# Reading a nanobody interface through its mutations

The target is an HTH cro/C1-type domain-containing protein from Vibrionales, possibly just one domain of it.

Target sequence: MLMSQEPIVIALIERRKLGNWSQEKLAASAGMSLKTYQRIERGEADIKMSQYRSITRTLKVTDLDVVLDVVGASEAAAEDVAAASRLLTSEERMLLIKLILSVKKQK

Starting nanobody: EVQLLESGGGEVQPGGSLRLSCAASGSIFVFAILSWYRQAPGKQREWVSTIYALGITYYAESVKGRFTISRDNAKNTLYLQMSSLRAEDTAVYYCARSKFDDSAPDPGSHYWGQGTLVTVKP

The predicted pose of the binder on its target:
């Protein structure tokens, strides 16, 4: 059976690659086994919030960065974007809303 | 639908400069995660540079300090400013926009342009 990946996880994978992190180095720095990390990347295990926090801290990316990555990829489901936005402060959500509105005005 | 069209390729002497452009259409450009890739004859496509919506940039080690990625959201255009060009920079350069496909085994999928050839004379 083909396993699907969450857009939030896809965003983290891309940030890892661009930051020149191996799966092994990232897993170690984020406090989990390589096997556990690889299962998350392959969509074979759901990412826990504690794992998400460890990974974002290690990669030095913010929740807003992750939400914008998901939005920028445009194929994410609305529910994935909504879930990610719950990590944002009210002010950060307002900034996201302003960006969305500016895109709609461009069209 | 996302369409990407590169331009600005050509022949240049070693040490010279070129600026590549990528015109985007049918897309929400302001949010896009945009990249340049290149493929030399007989080699695999390699990543060159990426720019995120908020302006954070990443570069391959081989081009750091010589290439600059930028975007102009008003013109829906991605740029790659190349300087101090070397023979090893000879390649077809591709504009790419990231897409996240939850049904694909490779999360690094992209929309691709057709490419523009850069030749650095030996």
């Amino acid at each position: 059976m083909l396993m699907s990946q969450e857009p939030i996880v896809i965003a983290l994978i891309e940030r890892r690659k661009l930051g020149n992190w191996s799966q092994e180095k990232l897993a170690a720095s984020a406090g989990m086994s390589l096997k556990t990390y690889q299962r998350i990347e392959r969509g074979e295990a759901d990412i826990k919030m504690s794992q998400y926090r460890s990974i974002t801290r290690t990669l030095k990316v913010t929740d807003l960065d992750v939400v914008l990555d998901v939005v920028g990829a445009s194929e994410a489901a609305a529910e994935d974007v909504a879930a990610a936005s719950r990590l944002l402060t009210s002010e950060e959500r307002m900034l996201l809303i302003k960006l969305i509105l500016s895109v709609k005005k461009q069209k | 639908e996302v369409q990407l069209l590169e331009s600005g390729g050509g022949e240049v002497q070693p040490g010279g400069s070129l600026r590549l452009s990528c015109a985007a259409s049918g897309s929400i450009f302001v949010f896009a995660i945009l990249s340049w890739y290149r493929q030399a004859p007989g080699k695999q496509r390699e990543w060159v540079s990426t720019i995120y919506a908020l302006g954070i940039t990443y570069y391959a080690e081989s081009v750091k300090g010589r290439f600059t990625i930028s975007r102009d959201n008003a013109k829906n255009t991605l740029y790659l400013q190349m300087s101090s060009l070397r023979a090893e920079d000879t390649a077809v350069y591709y504009c790419a926009r990231s897409k996240f496909d939850d049904s694909a085994p490779d999360p690094g999928s992209h929309y691709w342009g057709q490419g523009t050839l850069v030749t650095v004379k030996p």

The site is mostly helical. On the target, I10, A11, I13 and L18 offer nonpolar surface among the charges of E14, R15 and K17. A second stretch runs from L64 to E75, and a third supplies L99, I100 and V103. Both chains are numbered sequentially, without an antibody numbering scheme.

All structures and binding effects here are computed, so however reasonable they look, none is a measurement. Mutations are always in the nanobody, and each design is compared with the baseline, the best design so far.

## 1. F31N, F100S, D106E and P107M

In CDR1, F31 rests against target L68, V71, L99, I100 and V103. In CDR3, F100 covers target I10, A11, D69 and A73, D106 grazes K17, and P107 meets I10 and I13.

The modelled interaction gets much weaker, and the start remains the baseline. No reliable pose emerges. Trading two aromatic rings for small polar groups probably removes important packing, though the four effects cannot be separated.

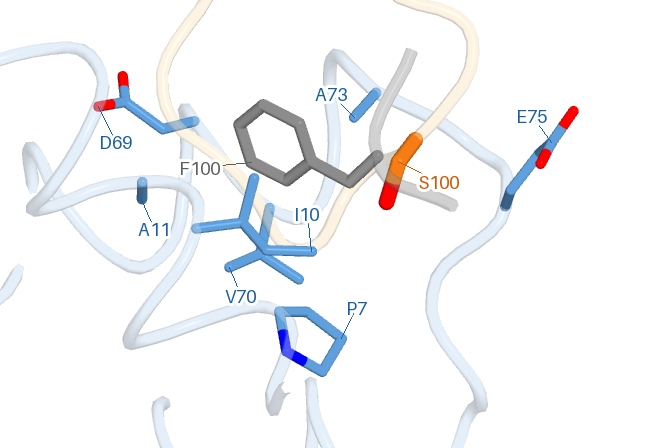
F100S overlaid on the earlier pose, with the old side chain gray, the new one orange, and target residues including I10, A11, D69 and A73 blue. Dashes in these pictures mark polar contacts in a single prediction; the discussion ignores those that don't recur across predictions.

## 2. S98L

S98 in CDR3 only brushes target G72 and A73. Leucine is predicted to improve binding and joins the baseline. It settles against target E14 and A73, probably filling space that serine leaves open. Even a charged residue like glutamate has methylene groups for a leucine to lean on.

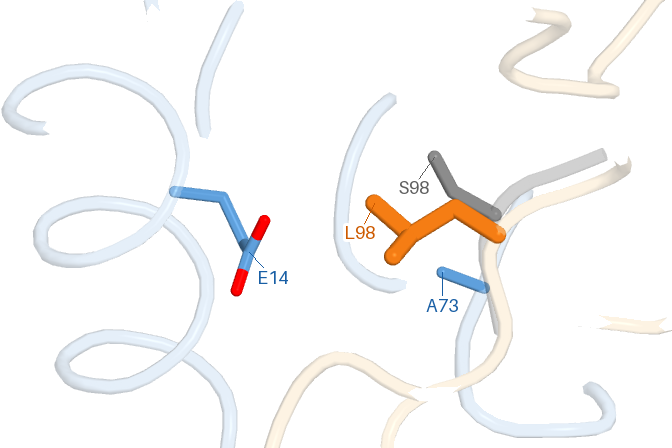
S98L beside target E14 and A73.

## 3. F31L, I56E, F100Y and P107G

F31 occupies its hydrophobic patch, and I56 in CDR2 skims target R15 and D65. F100 spans the target's P7–A11 and D69–S74 stretches, while P107 meets Q5 and I10.

The set is computed to be unfavorable and is dropped. L31 keeps only target V71 and L99, and G107 makes little contact. E56 forms a salt bridge with target R15 but sits near the like charge of D65. Y100 adds a hydrogen bond to the backbone of target A11 and loses D69. Lost packing may outweigh the new polar bonds.

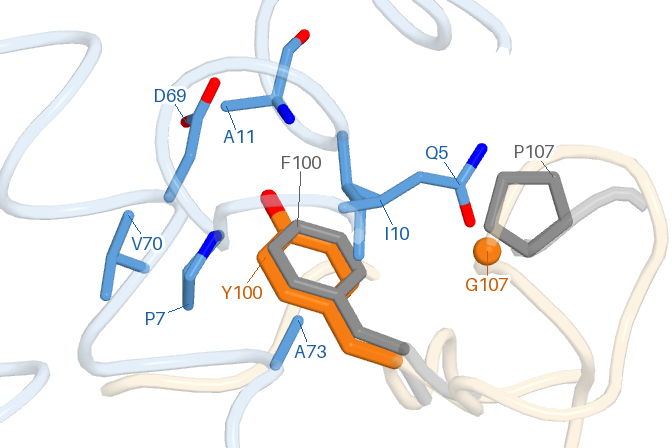
F100Y and P107G among target residues including Q5, I10, A11 and A73.

## 4. Y52E, L54V, Y58Q and D102E

In CDR2, Y52 lies against target R15, L18 and D69, L54 against L68, and Y58 against L18 and G19. D102 in CDR3 hydrogen-bonds to target S4.

These mutations are predicted to impair binding severely, so the baseline stands. The nanobody cannot be placed with confidence. Stripping both rings from around target L18 and bringing an acid near D69 are plausible causes.

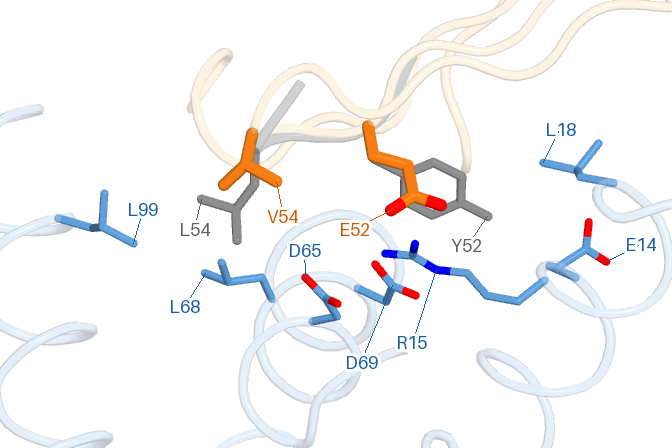
Y52E and L54V on the earlier pose, near target R15, L18, L68 and D69.

## 5. L98D

L98 contacts target E14 and A73. With aspartate, the modelled interaction gets far weaker, and leucine stays. There is no dependable structure, but an acid here would likely repel E14 as well as give up nonpolar contact.

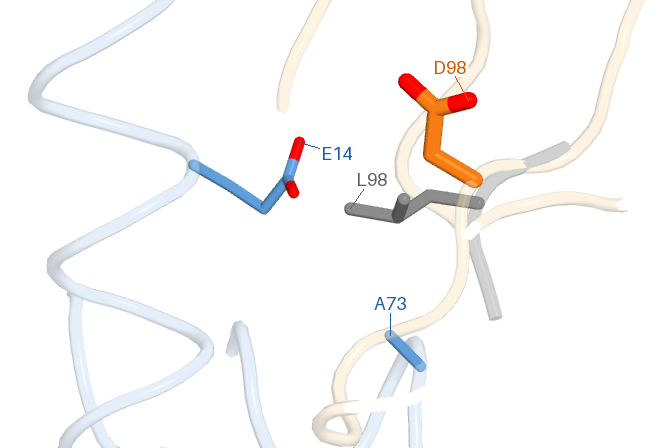
L98D on the earlier pose, with target E14 and A73.

## 6. I28L, R97E, L98I and Y111H

I28 in CDR1 touches target V103. In CDR3, R97 hydrogen-bonds to the backbone of target G72, L98 meets E14 and A73, and Y111 hydrogen-bonds to E75.

The combination is computed to be highly unfavorable and is discarded. Its binding geometry is uncertain. Reversing a positive charge near an acidic part of the target is one suspect, and reshaping the side chain at 98 is another.

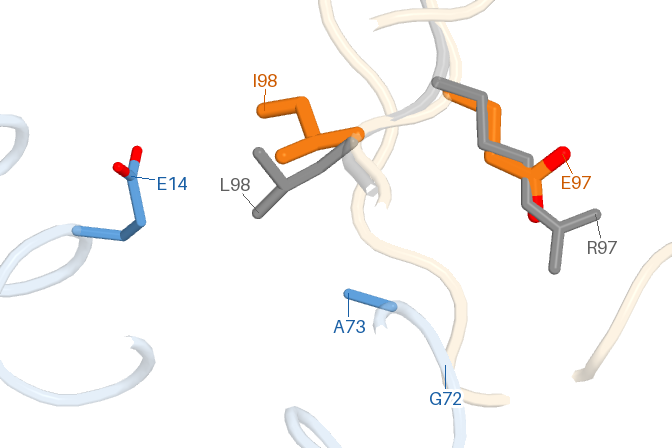
L98I and R97E on the earlier pose, beside target E14, G72 and A73.

## 7. I28L, F31I, K99R and G108E

I28 and F31 share target V103, with F31 covering the neighboring hydrophobic residues too. In CDR3, K99 lightly contacts target A73 and E75, and G108 just reaches E14.

Predicted binding is greatly impaired, leaving the baseline in place. No clear pose results. Isoleucine may lack the reach of the F31 ring, and E108 could be repelled by target E14.

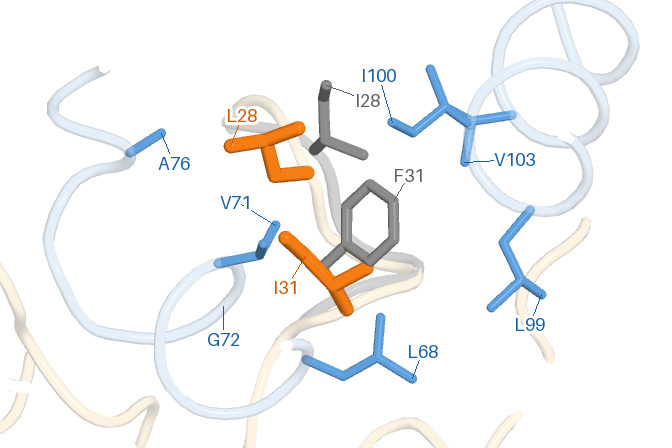
F31I and I28L on the earlier pose, facing target L68, V71, L99, I100 and V103.

## 8. I56T

I56 makes only glancing contact with target R15 and D65. The modelled interaction gets stronger with threonine, which is carried forward. T56 merely grazes R15, so the contacts do not explain the gain. A small, polar side chain may simply suit this charged edge better.

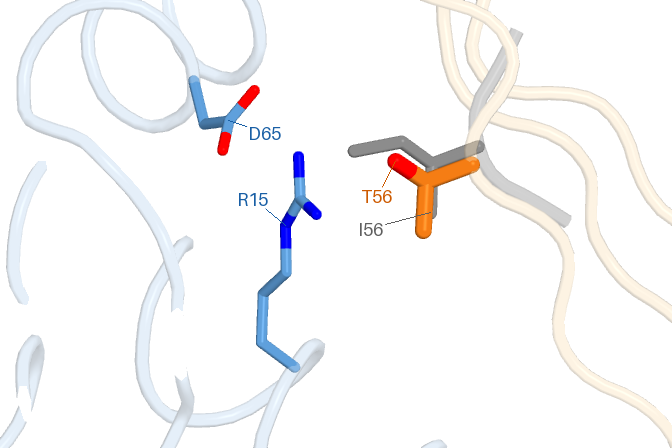
I56T near target R15 and D65.

## 9. Y52W

Y52 sits among target R15, L18 and D69. Tryptophan is predicted to impair binding sharply, and tyrosine is retained. The variant finds no convincing placement. Although both residues are aromatic, the wider indole may not fit, and it lacks tyrosine's hydroxyl.

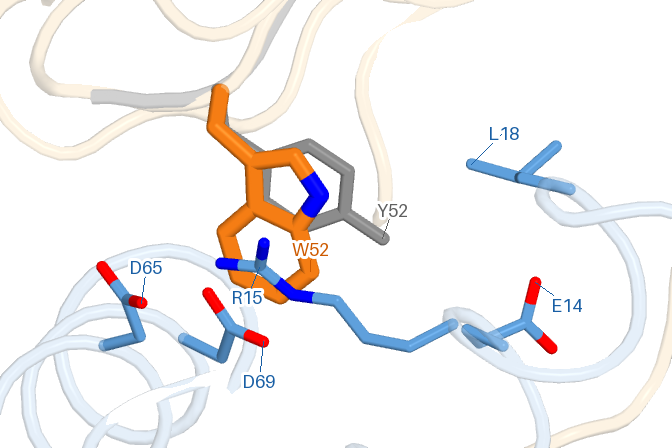
Y52W on the earlier pose, amid target E14, R15, L18, D65 and D69.

## 10. A104S

A104 in CDR3 has no consistent contact with the target. Computed binding is about the same with serine, so the baseline does not change. S104 just brushes target Q5, as befits a peripheral position.

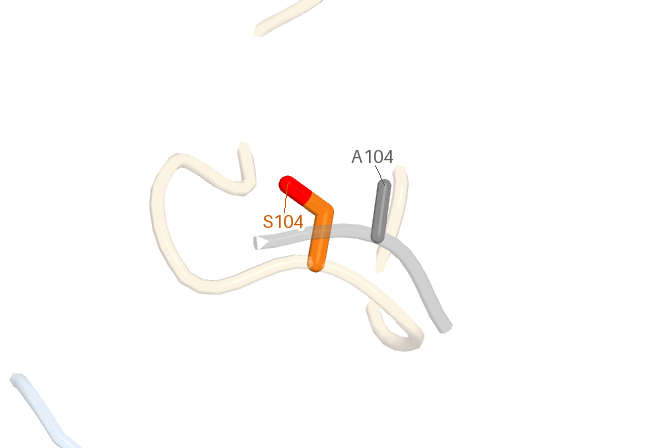
A104S, with no target residue close enough to draw.

## 11. P107G

P107 leans on target Q5 and I10. The mutation is computed to be roughly neutral, and proline stays. Glycine keeps only a faint contact with I10, suggesting that the proline's packing is dispensable. The loss in design 3 therefore probably arises from its other mutations.

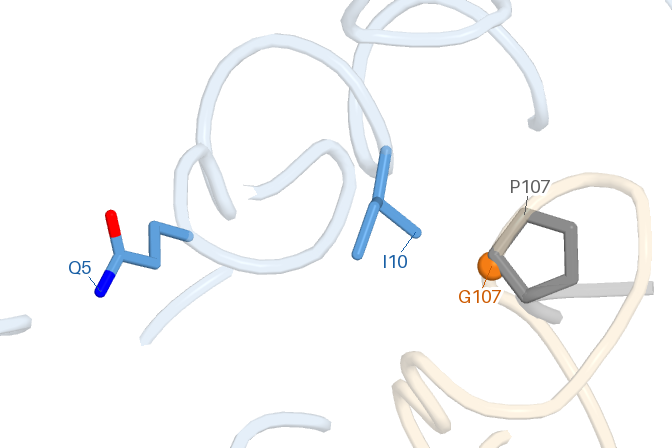
P107G next to target Q5 and I10.

## 12. I28L, I33V, L54H and D102G

I28 touches target V103, I33 in CDR1 meets target D69, L54 lies against target L64 and L68, and D102 contacts target S4.

The modelled interaction becomes much weaker, and the set is not kept. Without a trustworthy pose, the cause stays open. A polar histidine may sit poorly against two leucines, while V33 and G102 offer less surface.

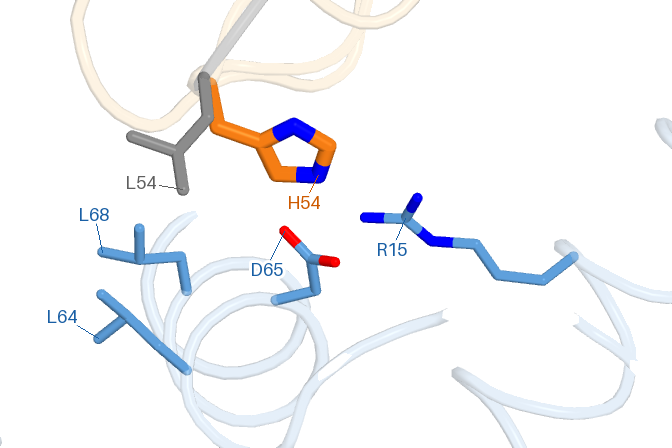
L54H on the earlier pose, with target R15, L64, D65 and L68.

## 13. L98D

Aspartate again replaces the leucine that meets target E14 and A73, now with T56 present. It is computed to be strongly unfavorable here too, and L98 remains. The complex is again poorly defined, consistent with a charge clash that a change in CDR2 would not relieve.

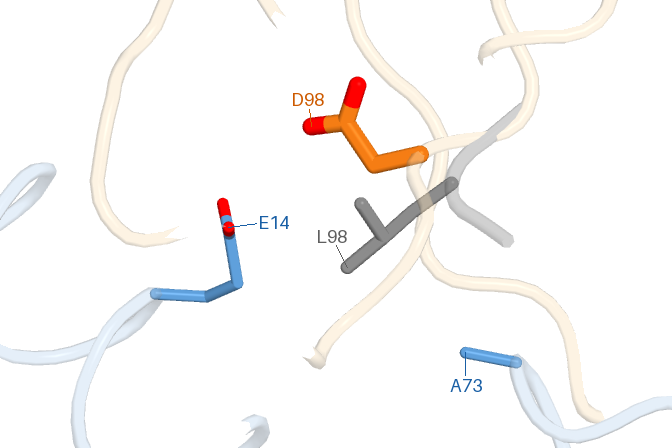
L98D overlaid on the earlier pose, near target E14 and A73.

## 14. L98N

The same leucine, against target E14 and A73, now becomes asparagine. This is predicted to impair binding, though less than aspartate does, and the baseline holds.

N98 only skims target E14, G72, A73 and S74. Nanobody R97 and Y111 gain contacts with target S74, but F100 loses its backbone hydrogen bond to A73. Since asparagine resembles an uncharged aspartate, the comparison suggests separate costs for losing packing and adding negative charge.

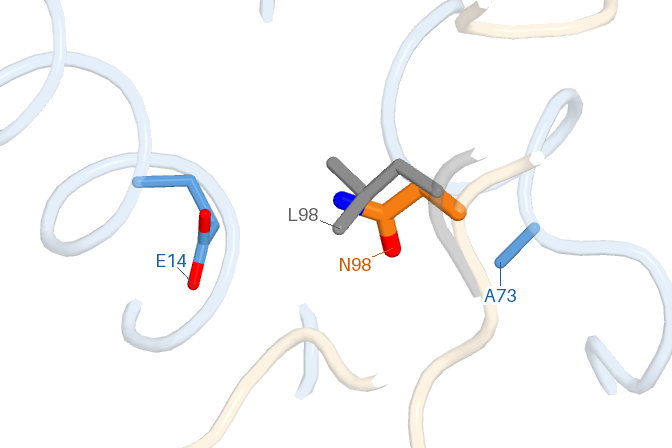
L98N with target E14 and A73.

## 15. I28L, Y58W, A104S and G108I

I28 contacts target V103, and Y58 covers target L18 and G19. A104 has no regular partner, while G108 grazes target E14.

Together the mutations strengthen the modelled interaction, and all four enter the baseline. W58 keeps target L18 and G19, I108 rests on I13 and E14, S104 brushes Q5, and L28 makes no lasting contact. Elsewhere, nanobody Y52 gains packing and a hydrogen bond with target E14, I33 reaches G72, and D106 is no longer near E14's like charge. R97 loses its bond to target G72, and F100 its contact with P7.

Better coverage around E14 is a plausible explanation, but no single mutation can take the credit.

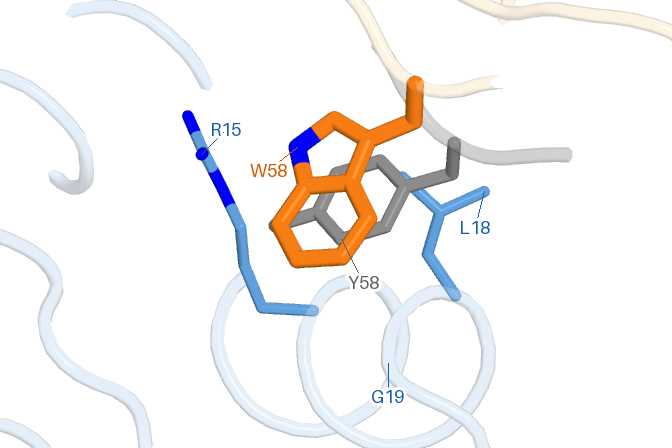
Y58W beside target R15, L18 and G19.

## 16. D106Y

D106 now forms a salt bridge with target K17. Tyrosine is computed to be very unfavorable, so aspartate stays. No pose is reliable enough to read. The salt bridge cannot survive, and a bulky ring may also disturb the shape of CDR3.

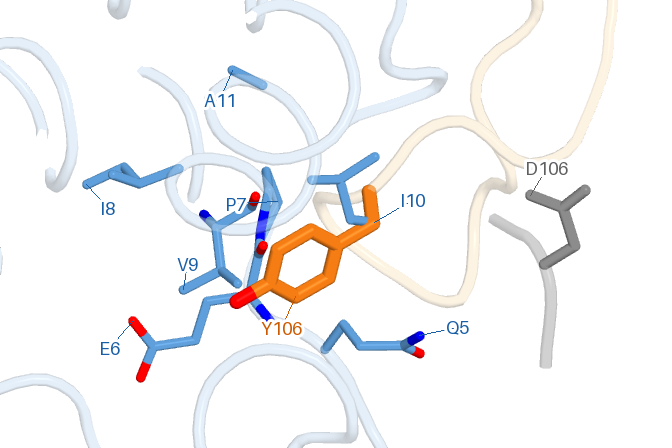
D106Y on the earlier pose, with target residues Q5 through A11.

## 17. I108L

I108 lies against target I13 and E14. Leucine leaves predicted binding essentially unchanged and is not adopted. It keeps only E14, and the salt bridge from nanobody D106 to target K17 disappears. New contacts from K99 to target E75 and F100 to target P7 may compensate. This suggests that the lost bridge alone does not explain design 16.

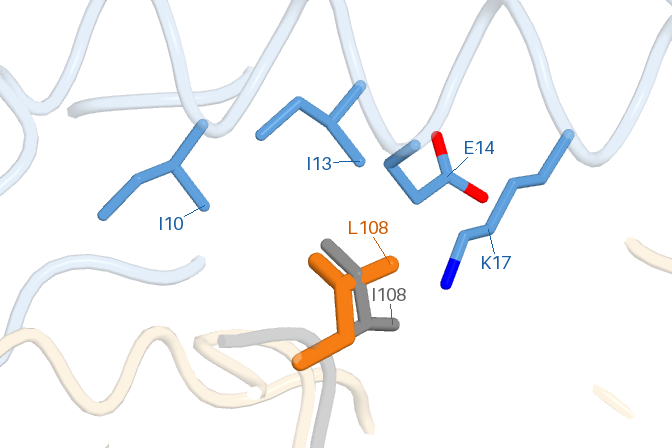
I108L among target I10, I13, E14 and K17.

## 18. A53L

A53 in CDR2 makes no persistent contact with the target. With leucine the modelled interaction gets far weaker, and alanine is kept.

L53 reaches target L68, and F100 regains P7. However, nanobody Y52 loses its packing and hydrogen bond with target E14, and I33 loses G72. The extra bulk seems to gain a contact by displacing its neighbors.

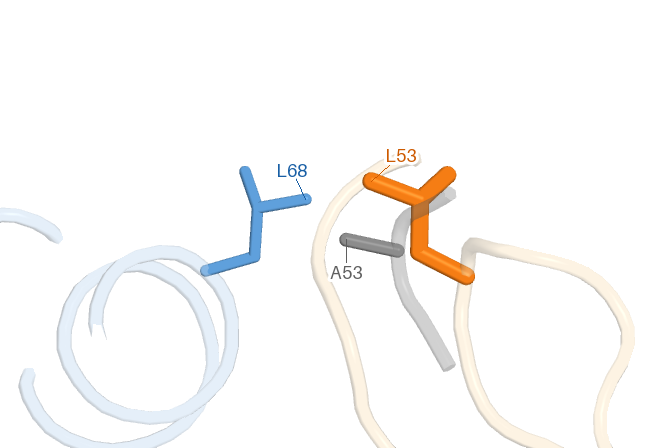
A53L next to target L68.

## 19. F31L, L98I, K99G and P107G

F31 covers target L68, V71, L96, L99 and I100. L98 meets target E14 and A73, K99 skims A73 and E75, and P107 rests on Q5 and I10.

The set is predicted to impair binding greatly and is dropped. L31 holds only target L99, I98 trades its packing for a backbone hydrogen bond with target S74, and both glycines make marginal contact. Nanobody R97 and F100 recover target G72 and P7, but Y52 loses E14 and I33 loses G72. Thinner packing at 31 and 98 is a likely contributor.

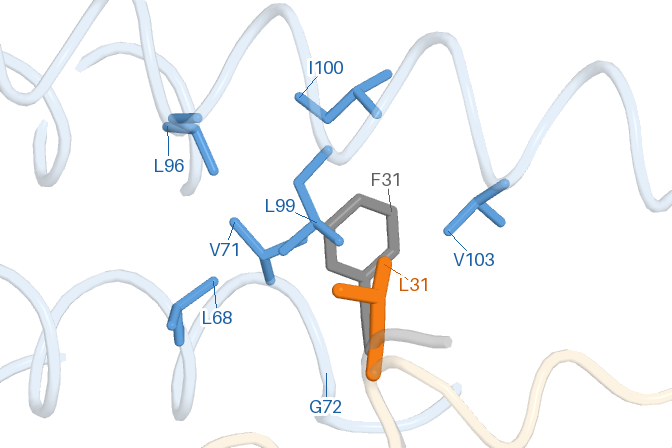
F31L facing target residues including L68, V71, L96, L99 and I100.

## What this target wants from a binder

Design 15 is the best overall. It carries I28L, I56T, Y58W, S98L, A104S and G108I, has a confidently modelled interface, and is predicted to bind far better than the start.

Final nanobody: EVQLLESGGGEVQPGGSLRLSCAASGSLFVFAILSWYRQAPGKQREWVSTIYALGTTWYAESVKGRFTISRDNAKNTLYLQMSSLRAEDTAVYYCARLKFDDSSPDPISHYWGQGTLVTVKP

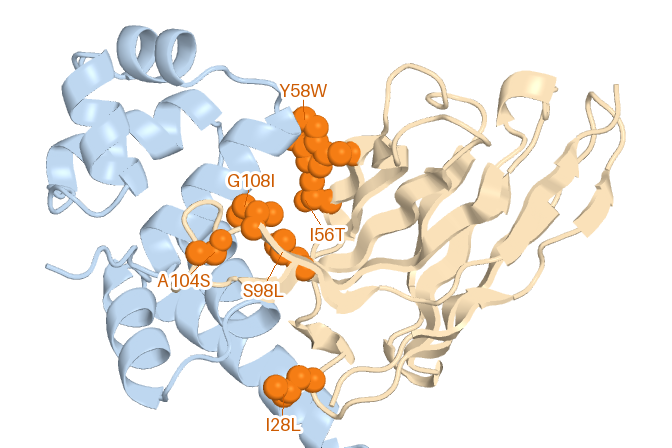
The final complex, with the target pale blue, the nanobody pale orange, and side chains that differ from the start as orange spheres.

The predictions favor broad aromatic and aliphatic contact. Nanobody F31 covers the target's hydrophobic patch around L68 and L99, and F100 spans target I10 and A73. L54 meets target L64 and L68, while W47, T50, Y52 and W58 surround target L18. Positions 31, 54, 58 and 100 change only in combinations, so their individual preferences remain inferences.

Single mutations give firmer guidance. They favor leucine at 98 against target E14 and A73, tyrosine over tryptophan at 52, a small residue at 53, threonine over isoleucine at 56, and aspartate over tyrosine at 106. Isoleucine and leucine serve about equally at 108, while 104 tolerates serine and 107 glycine. Polar links from Y52, D106 and Y111 to target E14, K17 and E75, respectively, accompany this packing.

The predictions argue against placing an acid beside target E14, making position 98 polar, or adding bulk at 52 and 53. More tentatively, they discourage giving up the aromatic rings at 31 and 100.